Interviewer: The target is a YigZ family protein from Eubacteriales.

Target sequence: MTGYKVPYANAEAEFVEKKSRFVGRMYKVAAPEEANEILAALRKREWDATHHVYAYTLIGGAMRFSDDGEPQGTAGMPTLDVLKREEVFDALCVTTRWFGGTLLGAGGLTRAYAKACKLALDAAGIAVMTPFTQVGITCDYTWLELLRKHLALFDAVEEHAEYGADVMLTVLLPSERFEAFAGHIVDVTNGRVVPARGTEKLFAKKLS

Starting binder: RARELREEIRRRLREMEEDIDPDDPNADALRRKIEYKRKYLEERADSEEALEKLLNAVMMLEAYYAQ

Structure prediction before any mutation:
């Protein structure tokens, strides 16, 4: 079981440094094409900006960056370095700069673009793509109230219930908790209810 | 006036383009930005306000690359 970090939400952050306005924007993206579409839309919308610097890194290994006319190595790479240091994947950062007439120098540029990315990532939050398991539970109606009380004890979420001759519950819980959950349900029902392990999926779970 | 703003923007873009050092690592990025602003000027700038904003953006681009 291996999780990986992604941006929790799309977000932006803004600041001014030596009269230049910087807007860093964080996006969760799944493919290079998606990143390219976002960048193209920003360039069209904010056509009056001096630079649209970007970097992205995807869980599949794709990564790319651009200085977009800033001095070589002073913008795109510092942006990518933030994403790599934070170990965040499926992430695109676009930092837009409106030049205000005062140069920052190479060190100042490096720090400004790293700051823009870090602030945007902080605003976006971080989630971990975490494995969850669907669980099927079939029981008669006499067990239903008890089962639902115990769902909360294991951070299990009821997704669906079908009411017929008996009750068929579908619940979702972190995969790591399945064995403890199933064992507990069997114990409290004296073996009368045995949860069935279903499919496993990756879901984003926000870090605290 | 709209016509005078368009002519001024065209002139500034042309002069910037002519002054590009082809050996500058940023030459291609600057050409792309000039081309995009020229395209905006001819295809999308439909008001005096848009032209004034475009002129300001062109002047800031000039200042950035003029040092």
């Amino acid at each position: 079981m291996t999780g990986y970090k992604v941006p929790y939400a799309n977000a932006e952050a803004e600041f001014v440094e030596k009269k230049s306005r910087f807007v860093g924007r964080m996006y969760k993206v799944a493919a290079p094409e998606e990143a390219n579409e976002i960048l193209a839309a920003l360039r069209k919308r904010e056509w009056d900006a001096t630079h649209h610097v970007y970097a992205y890194t995807l869980i599949g290994g794709a990564m790319r960056f651009s200085d977009d006319g800033e001095p070589q190595g002073t913008a795109g790479m510092p942006t990518l370095d933030v994403l790599k240091r934070e170990e965040v994947f499926d992430a695109l950062c676009v930092t837009t700069r409106w030049f205000g007439g005062t140069l920052l120098g190479a060190g100042g540029l490096t720090r400004a673009y790293a700051k823009a990315c870090k602030l945007a990532l902080d605003a976006a939050g971080i989630a971990v793509m975490t494995p969850f398991t669907q669980v099927g539970i079939t029981c008669d109606y006499t067990w239903l109230e008890l089962l639902r009380k115990h769902l909360a004890l294991f951070d299990a979420v009821e997704e669906h219930a079908e009411y017929g001759a008996d009750v068929m519950l579908t619940v979702l819980l972190p995969s790591e908790r399945f064995e403890a959950f199933a064992g507990h349900i069997v114990d409290v029902t004296n073996g009368r209810v045995v949860p069935a392990r279903g499919t496993e999926k990756l879901f984003a779970k926000k870090l605290s | 006036r709209a016509r005078e703003l368009r002519e001024e923007i065209r002139r500034r873009l042309r002069e910037m383009e002519e002054d590009i050092d082809p050996d500058d690592p940023n030459a291609d990025a600057l050409r792309r930005k000039i081309e995009y602003k020229r395209k905006y000027l001819e295809e999308r700038a439909d008001s005096e306000e848009a032209l004034e904003k475009l002129l300001n953006a062109v002047m800031m681009l000039e200042a950035y690359y003029a040092q």

Designer: All structures and outcomes here are computed predictions, not measurements.

Interviewer: The first trial changes the binder's tyrosine 36 to valine and tyrosine 64 to arginine. Tyr36 grazes the target's Arg43, Lys44 and Trp47; Tyr64 rests on its Thr50, His51 and Phe99 and hydrogen-bonds to Glu70. Would I get a better binder?

Designer: No, a predicted equivalent, so the start remains the parent. Val36 meets the target's Trp47. Arg64 keeps the packing against Thr50 and Phe99, hydrogen-bonds to His51 and forms a salt bridge with Glu70, though nearby Arg97 may repel it.

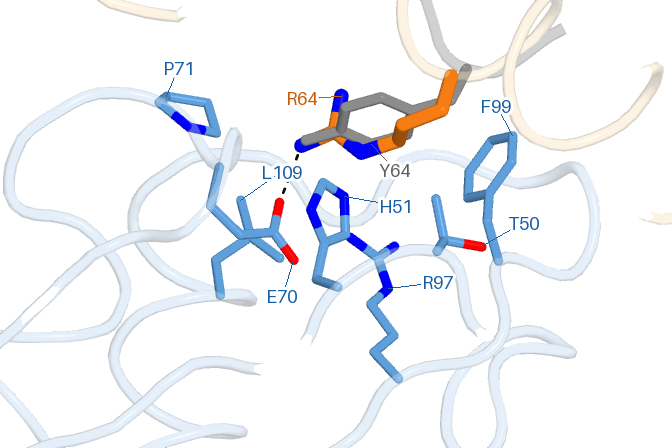
Tyrosine 64 to arginine near the target's His51, Glu70 and Arg97, with the old side chain gray, the new orange and target residues blue. The close-ups each come from a single predicted structure, whose polar contacts are dashed; some don't hold up in repeat predictions, and the text doesn't count them.

Interviewer: How do tyrosine 36 to arginine, arginine 44 to asparagine and tyrosine 64 to glutamine rank together? The binder's Arg44 leans on the target's Lys44.

Designer: Below the parent in predicted binding, with no reliable placement on the target. Arg36 may be unwelcome beside the target's positive Arg43 and Lys44, but no mutation is isolated.

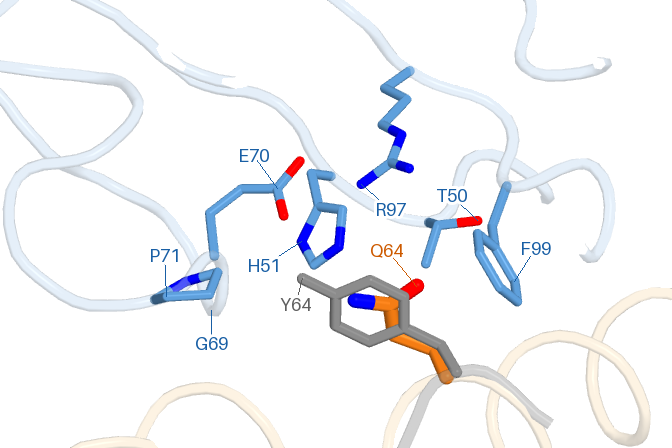
Tyrosine 64 to glutamine near the target's Thr50, His51 and Phe99.

Interviewer: What do arginine 32 to tyrosine and tyrosine 36 to phenylalanine do to complex formation? Arg32 pairs with the target's Asp68 but sits near its Arg43.

Designer: They are predicted to favor it, and this becomes the parent. Phe36 packs against the target's Arg43 and Trp47, while Tyr32 only brushes Arg43. The binder's Lys33 gains a salt bridge to Asp68 but loses its bond to His51. Less charge repulsion and a snugger ring could both help.

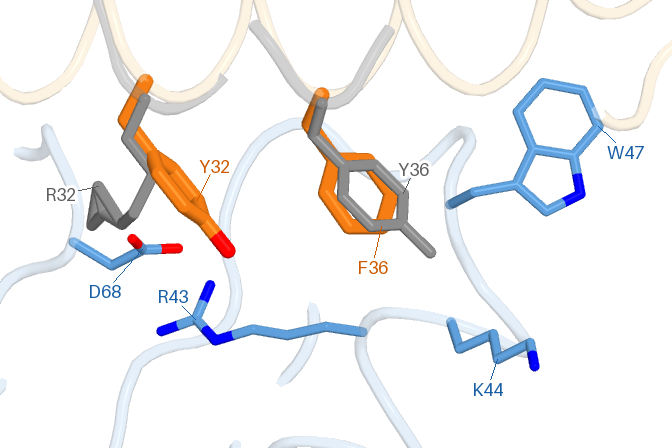
Arginine 32 to tyrosine and tyrosine 36 to phenylalanine beside the target's Arg43, Trp47 and Asp68.

Interviewer: Is the binder better with arginine 44 to tyrosine, lysine 53 to phenylalanine and leucine 54 to isoleucine? Arg44 bonds to the target's Lys44 backbone, Lys53 and Leu54 touch its Trp47, and Lys53 pairs with Asp48.

Designer: No, it is predicted to be much poorer, with no dependable docking. Phenylalanine cannot form that salt bridge, and branched isoleucine may fit Trp47 badly, though the effects are inseparable.

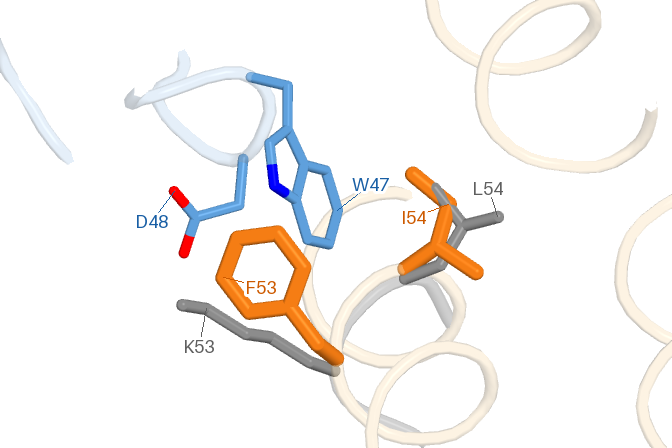
Lysine 53 to phenylalanine and leucine 54 to isoleucine, overlaid on the parent's pose near the target's Trp47 and Asp48.

Interviewer: Up, down or flat for arginine 14 to glutamate with lysine 37 to arginine? Arg14 has no lasting target contact; Lys37 hydrogen-bonds to the target's Trp47 backbone.

Designer: Predicted binding goes up, and both mutations carry forward. Glu14 stays clear, but Arg37 bonds to the backbone of the target's Trp47, Asp48 and Ala49. Its guanidinium group can reach several carbonyls at once, which probably helps. The binder's Tyr32 also gains hydrogen bonds to the target's Arg43 and Asp68.

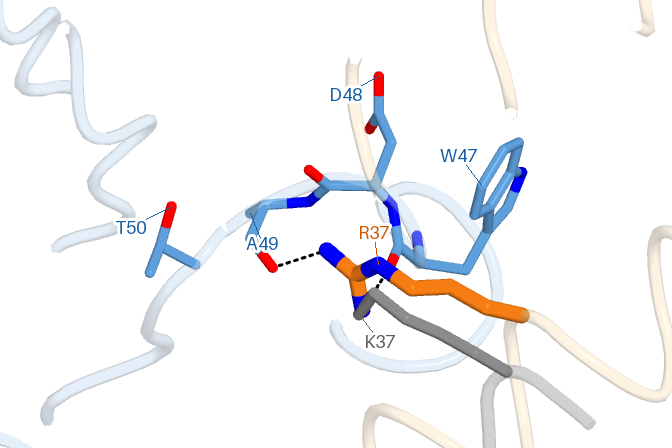
Lysine 37 to arginine beside the target's Trp47, Asp48 and Ala49.

Interviewer: Would ordering methionine 60 to phenylalanine, tyrosine 64 to methionine and tyrosine 65 to asparagine give me a better binder? Met60 skims the target's Phe99, Gly100 and Gly101, and Tyr65 its His51, Asp68 and Gly69. Tyr64 sits as before.

Designer: No, a worse one, by prediction. Phe60 lies against the target's Phe99 and Gly100, but Met64 gives up His51 and Glu70, and Asn65 loses touch. Those losses may outweigh the added packing.

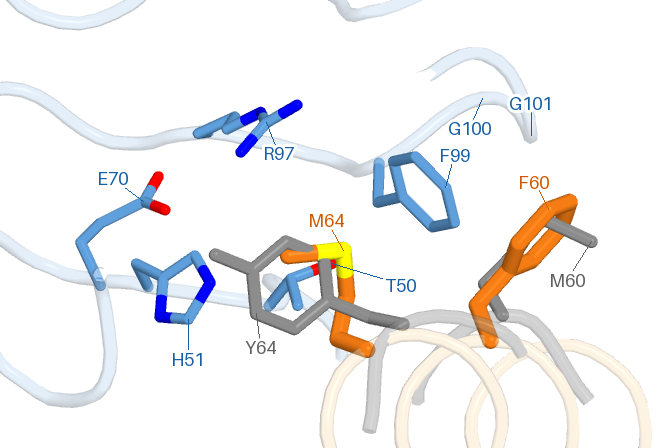
Tyrosine 64 to methionine and methionine 60 to phenylalanine near the target's Thr50, Phe99 and Gly100.

Interviewer: Where does tyrosine 40 to leucine with tyrosine 65 to phenylalanine rank? Tyr40 rests on the target's Trp47.

Designer: Far below the parent in predicted binding. Leu40 still touches Trp47 and Phe65 meets the target's Gly69, but the binder's Tyr32 loses its bonds to Arg43 and Asp68. Perhaps leucine supports Trp47 less well than a ring, shifting the helix.

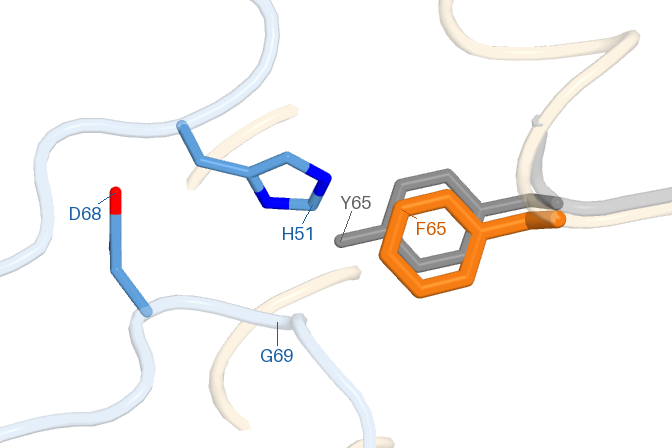
Tyrosine 65 to phenylalanine near the target's His51, Asp68 and Gly69.

Interviewer: How does the complex fare with tyrosine 64 to isoleucine, tyrosine 65 to leucine and glutamine 67 to proline? Gln67 grazes the target's Leu103.

Designer: It is predicted to be about unaffected, so the parent stays. Ile64 keeps the target's Thr50 and Phe99, while Leu65 and Pro67 make no lasting contact. The binder's Met60 and Ala63 settle against Phe99, perhaps compensating. Tyr64's bond to Glu70 looks dispensable, so it hardly explains the Met64 variant's drop alone.

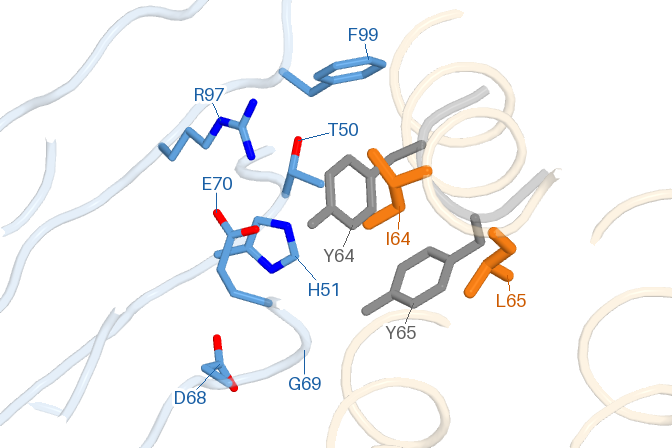
Tyrosine 64 to isoleucine and tyrosine 65 to leucine near the target's Thr50, His51 and Phe99.

Interviewer: Do alanine 29 to leucine and lysine 33 to phenylalanine beat the parent? Ala29 skims the target's Asp68 and Gly69. Lys33 hydrogen-bonds to its His51 and the backbone of Thr50 and Asp68, and pairs with Asp68's charge.

Designer: No, predicted binding is much poorer, with no trustworthy pose. Phenylalanine cannot replace lysine's amine in that polar network, and Leu29 may add crowding.

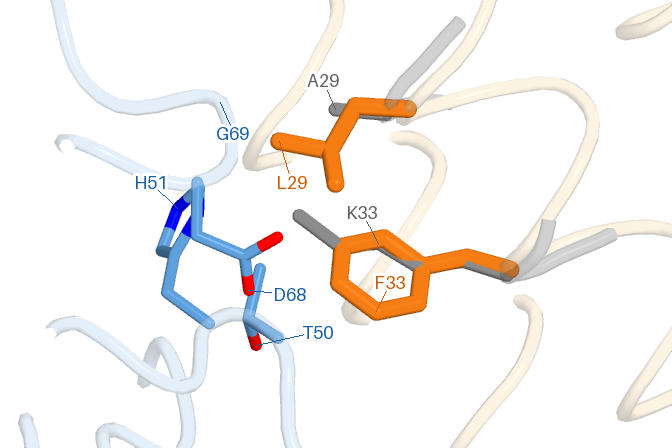
Lysine 33 to phenylalanine and alanine 29 to leucine, overlaid on the parent's pose near the target's Thr50, His51 and Asp68.

Interviewer: Which way does binding move with arginine 44 to leucine, alanine 57 to phenylalanine and alanine 63 to valine? Arg44 now brushes the target's Trp47, Ala57 sits against its Trp47 and Asp48, and Ala63 grazes Phe99.

Designer: Sharply down, in the prediction. Leu44 loses touch, Val63 still grazes Phe99, and Phe57 keeps Asp48 but not Trp47. The ring may be too large for alanine's space.

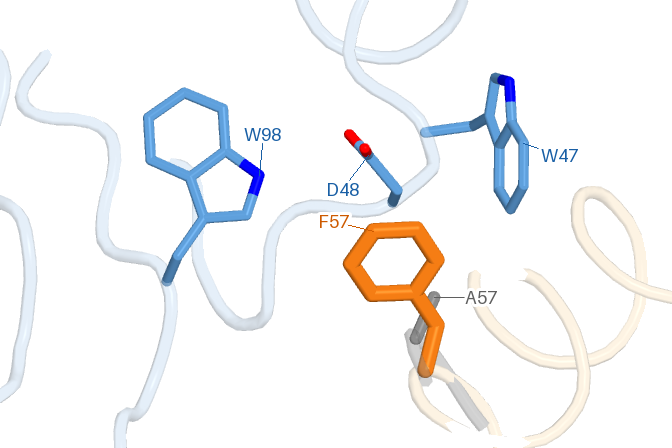
Alanine 57 to phenylalanine beside the target's Trp47 and Asp48.

Interviewer: Would alanine 29 to glutamine, alanine 57 to serine and glutamine 67 to arginine make a better binder? The old contacts are as described.

Designer: No, a far worse one is predicted. Gln29 meets the target's Asp68, Ser57 bonds to Asp48's backbone but leaves Trp47, and Arg67 is out of contact. The binder's Tyr32 loses its bonds to Arg43 and Asp68, possibly displaced by Gln29.

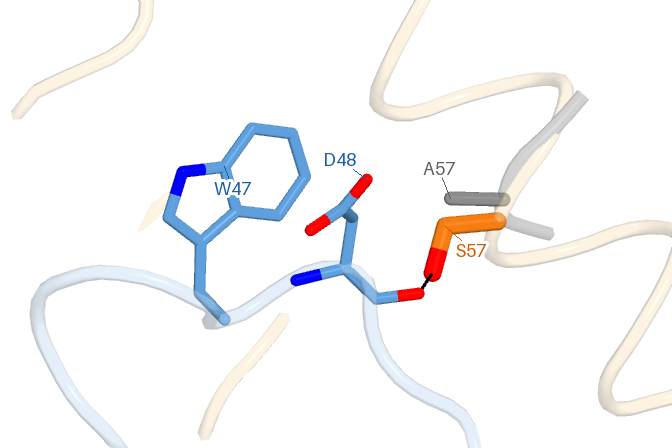
Alanine 57 to serine beside the target's Trp47 and Asp48.

Interviewer: How would you rank arginine 37 to valine with lysine 53 to methionine? Arg37 bonds along the target's backbone from Trp47 to Ala49; Lys53 now only skims Trp47 and Asp48.

Designer: Far below the parent in the prediction, with no convincing placement. Valine's side chain cannot make those hydrogen bonds, a likely cause, though losing Lys53's charge may contribute.

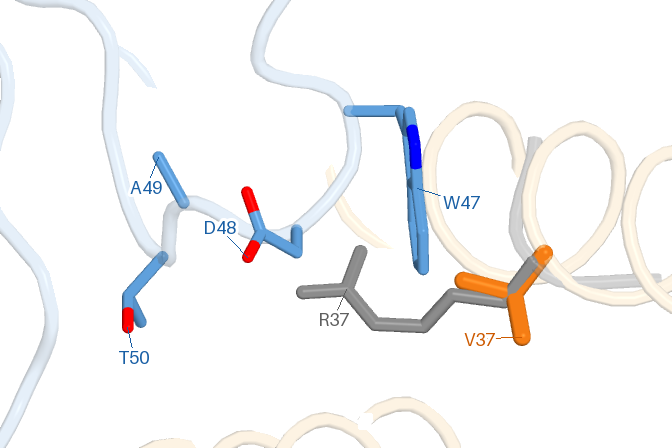
Arginine 37 to valine, overlaid on the parent's pose near the target's Trp47, Asp48 and Ala49.

Interviewer: What happens to complex formation with arginine 6 to lysine, aspartate 28 to glutamate and arginine 44 to glutamate? Only Arg44 reaches the target, lightly, at Trp47.

Designer: It is predicted to be favored, making this the parent. None of the new residues holds a target contact, so contacts do not explain it. Glu44 might suit the positive charge around the target's Lys44, and glutamate favors helices more than aspartate does.

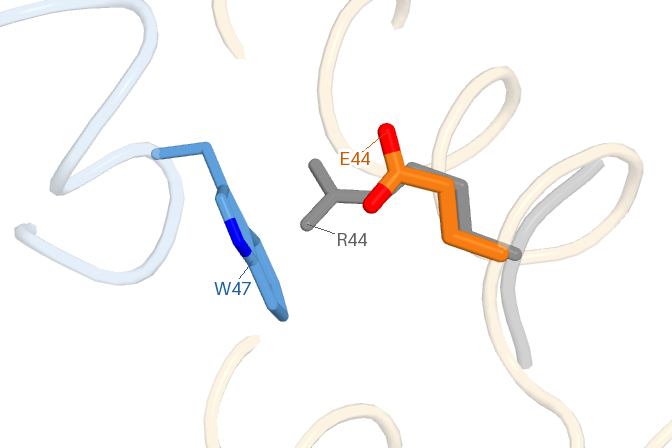
Arginine 44 to glutamate near the target's Trp47.

Interviewer: Is alanine 2 to lysine with alanine 63 to glutamate a better binder? Ala2 is clear of the target, and Ala63 grazes its Phe99.

Designer: No, they are predicted to be on par, and the parent stays. Lys2 remains clear. Glu63 leans on Phe99 while the binder's Met60 loses the target's Gly100, perhaps an even trade.

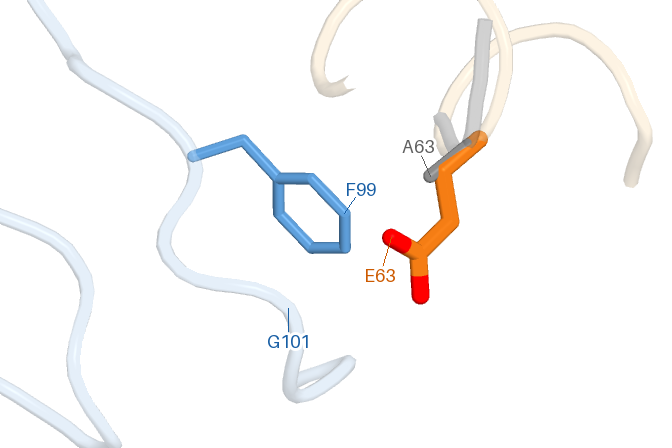
Alanine 63 to glutamate near the target's Phe99 and Gly101.

Interviewer: Up, down or flat for tyrosine 32 to histidine with tyrosine 64 to leucine? Tyr32 packs and hydrogen-bonds with the target's Arg43 and Asp68; Tyr64 retains its original contacts.

Designer: Far down, by prediction. His32 loses contact, and Leu64 keeps only the target's His51 and Phe99. The binder's Asn26 and Lys33 lose bonds to Gly69 and His51, respectively. Since position 64 has accepted other residues, I suspect histidine is too short to span Arg43 and Asp68.

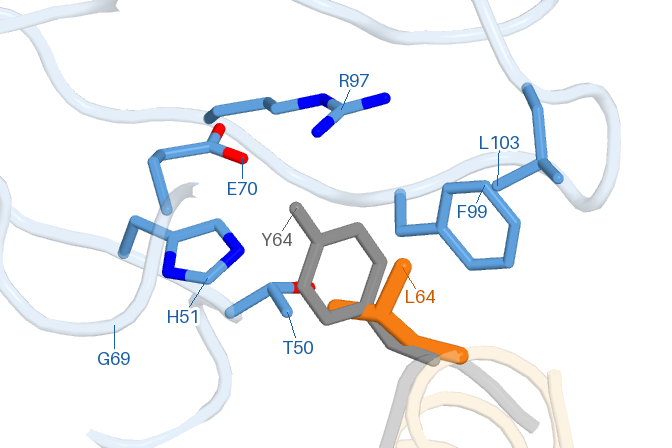
Tyrosine 64 to leucine near the target's Thr50, His51 and Phe99.

Interviewer: Would I gain from tyrosine 32 to arginine, phenylalanine 36 to leucine and alanine 63 to glutamate? Phe36 lies against the target's Arg43, Lys44 and Trp47.

Designer: No, predicted binding is far worse. Arg32 pairs with the target's Asp68 but faces Arg43's like charge, and the binder's Lys33 loses its salt bridge. Leu36 touches only Arg43. Glu63 again meets Phe99 and was tolerated before, which points toward the other mutations.

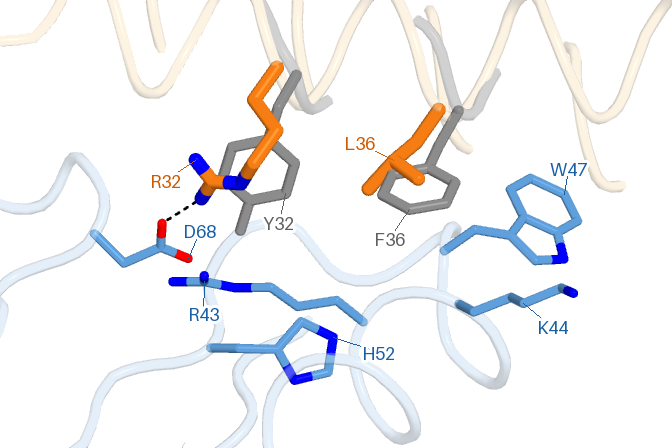
Tyrosine 32 to arginine and phenylalanine 36 to leucine near the target's Arg43, Trp47 and Asp68.

Interviewer: Which design is best overall?

Designer: The current parent, predicted to bind far better than the start through a confidently modelled interface. It carries Lys6, Glu14, Glu28, Tyr32, Phe36, Arg37 and Glu44.

Final binder: RARELKEEIRRRLEEMEEDIDPDDPNAEALRYKIEFRRKYLEEEADSEEALEKLLNAVMMLEAYYAQ

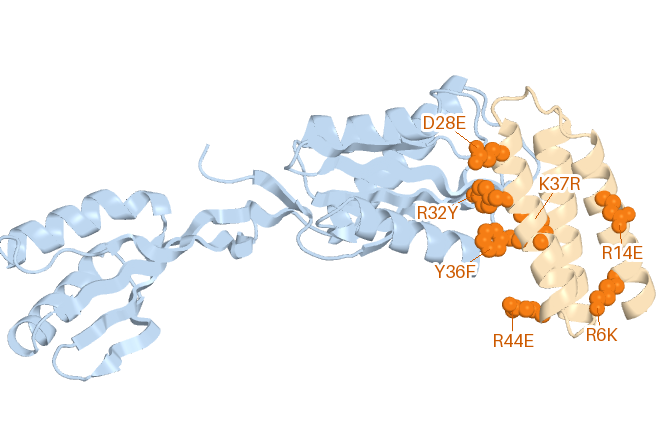
The final complex, with the target pale blue, the binder pale orange and changed side chains as orange spheres.

Interviewer: What does this target want from a binder?

Designer: The predictions favor a second helix offering Tyr32 between the target's Arg43 and Asp68, Lys33 toward its Thr50, His51 and Asp68, and Arg37 along its backbone from Trp47 to Ala49. The binder's Phe36, Tyr40, Leu54 and Ala57 give the target's Trp47 and Asp48 a largely nonpolar surface, with Lys53 pairing with Asp48. Met60 and the more tolerant position 64 cover the target's Phe99.

They disfavor positive charge facing the target's Arg43, hydrophobic replacements at binder positions 33, 37 and 53, and anything larger than alanine at 29 or 57. Mutations always came in groups, so each preference is an inference.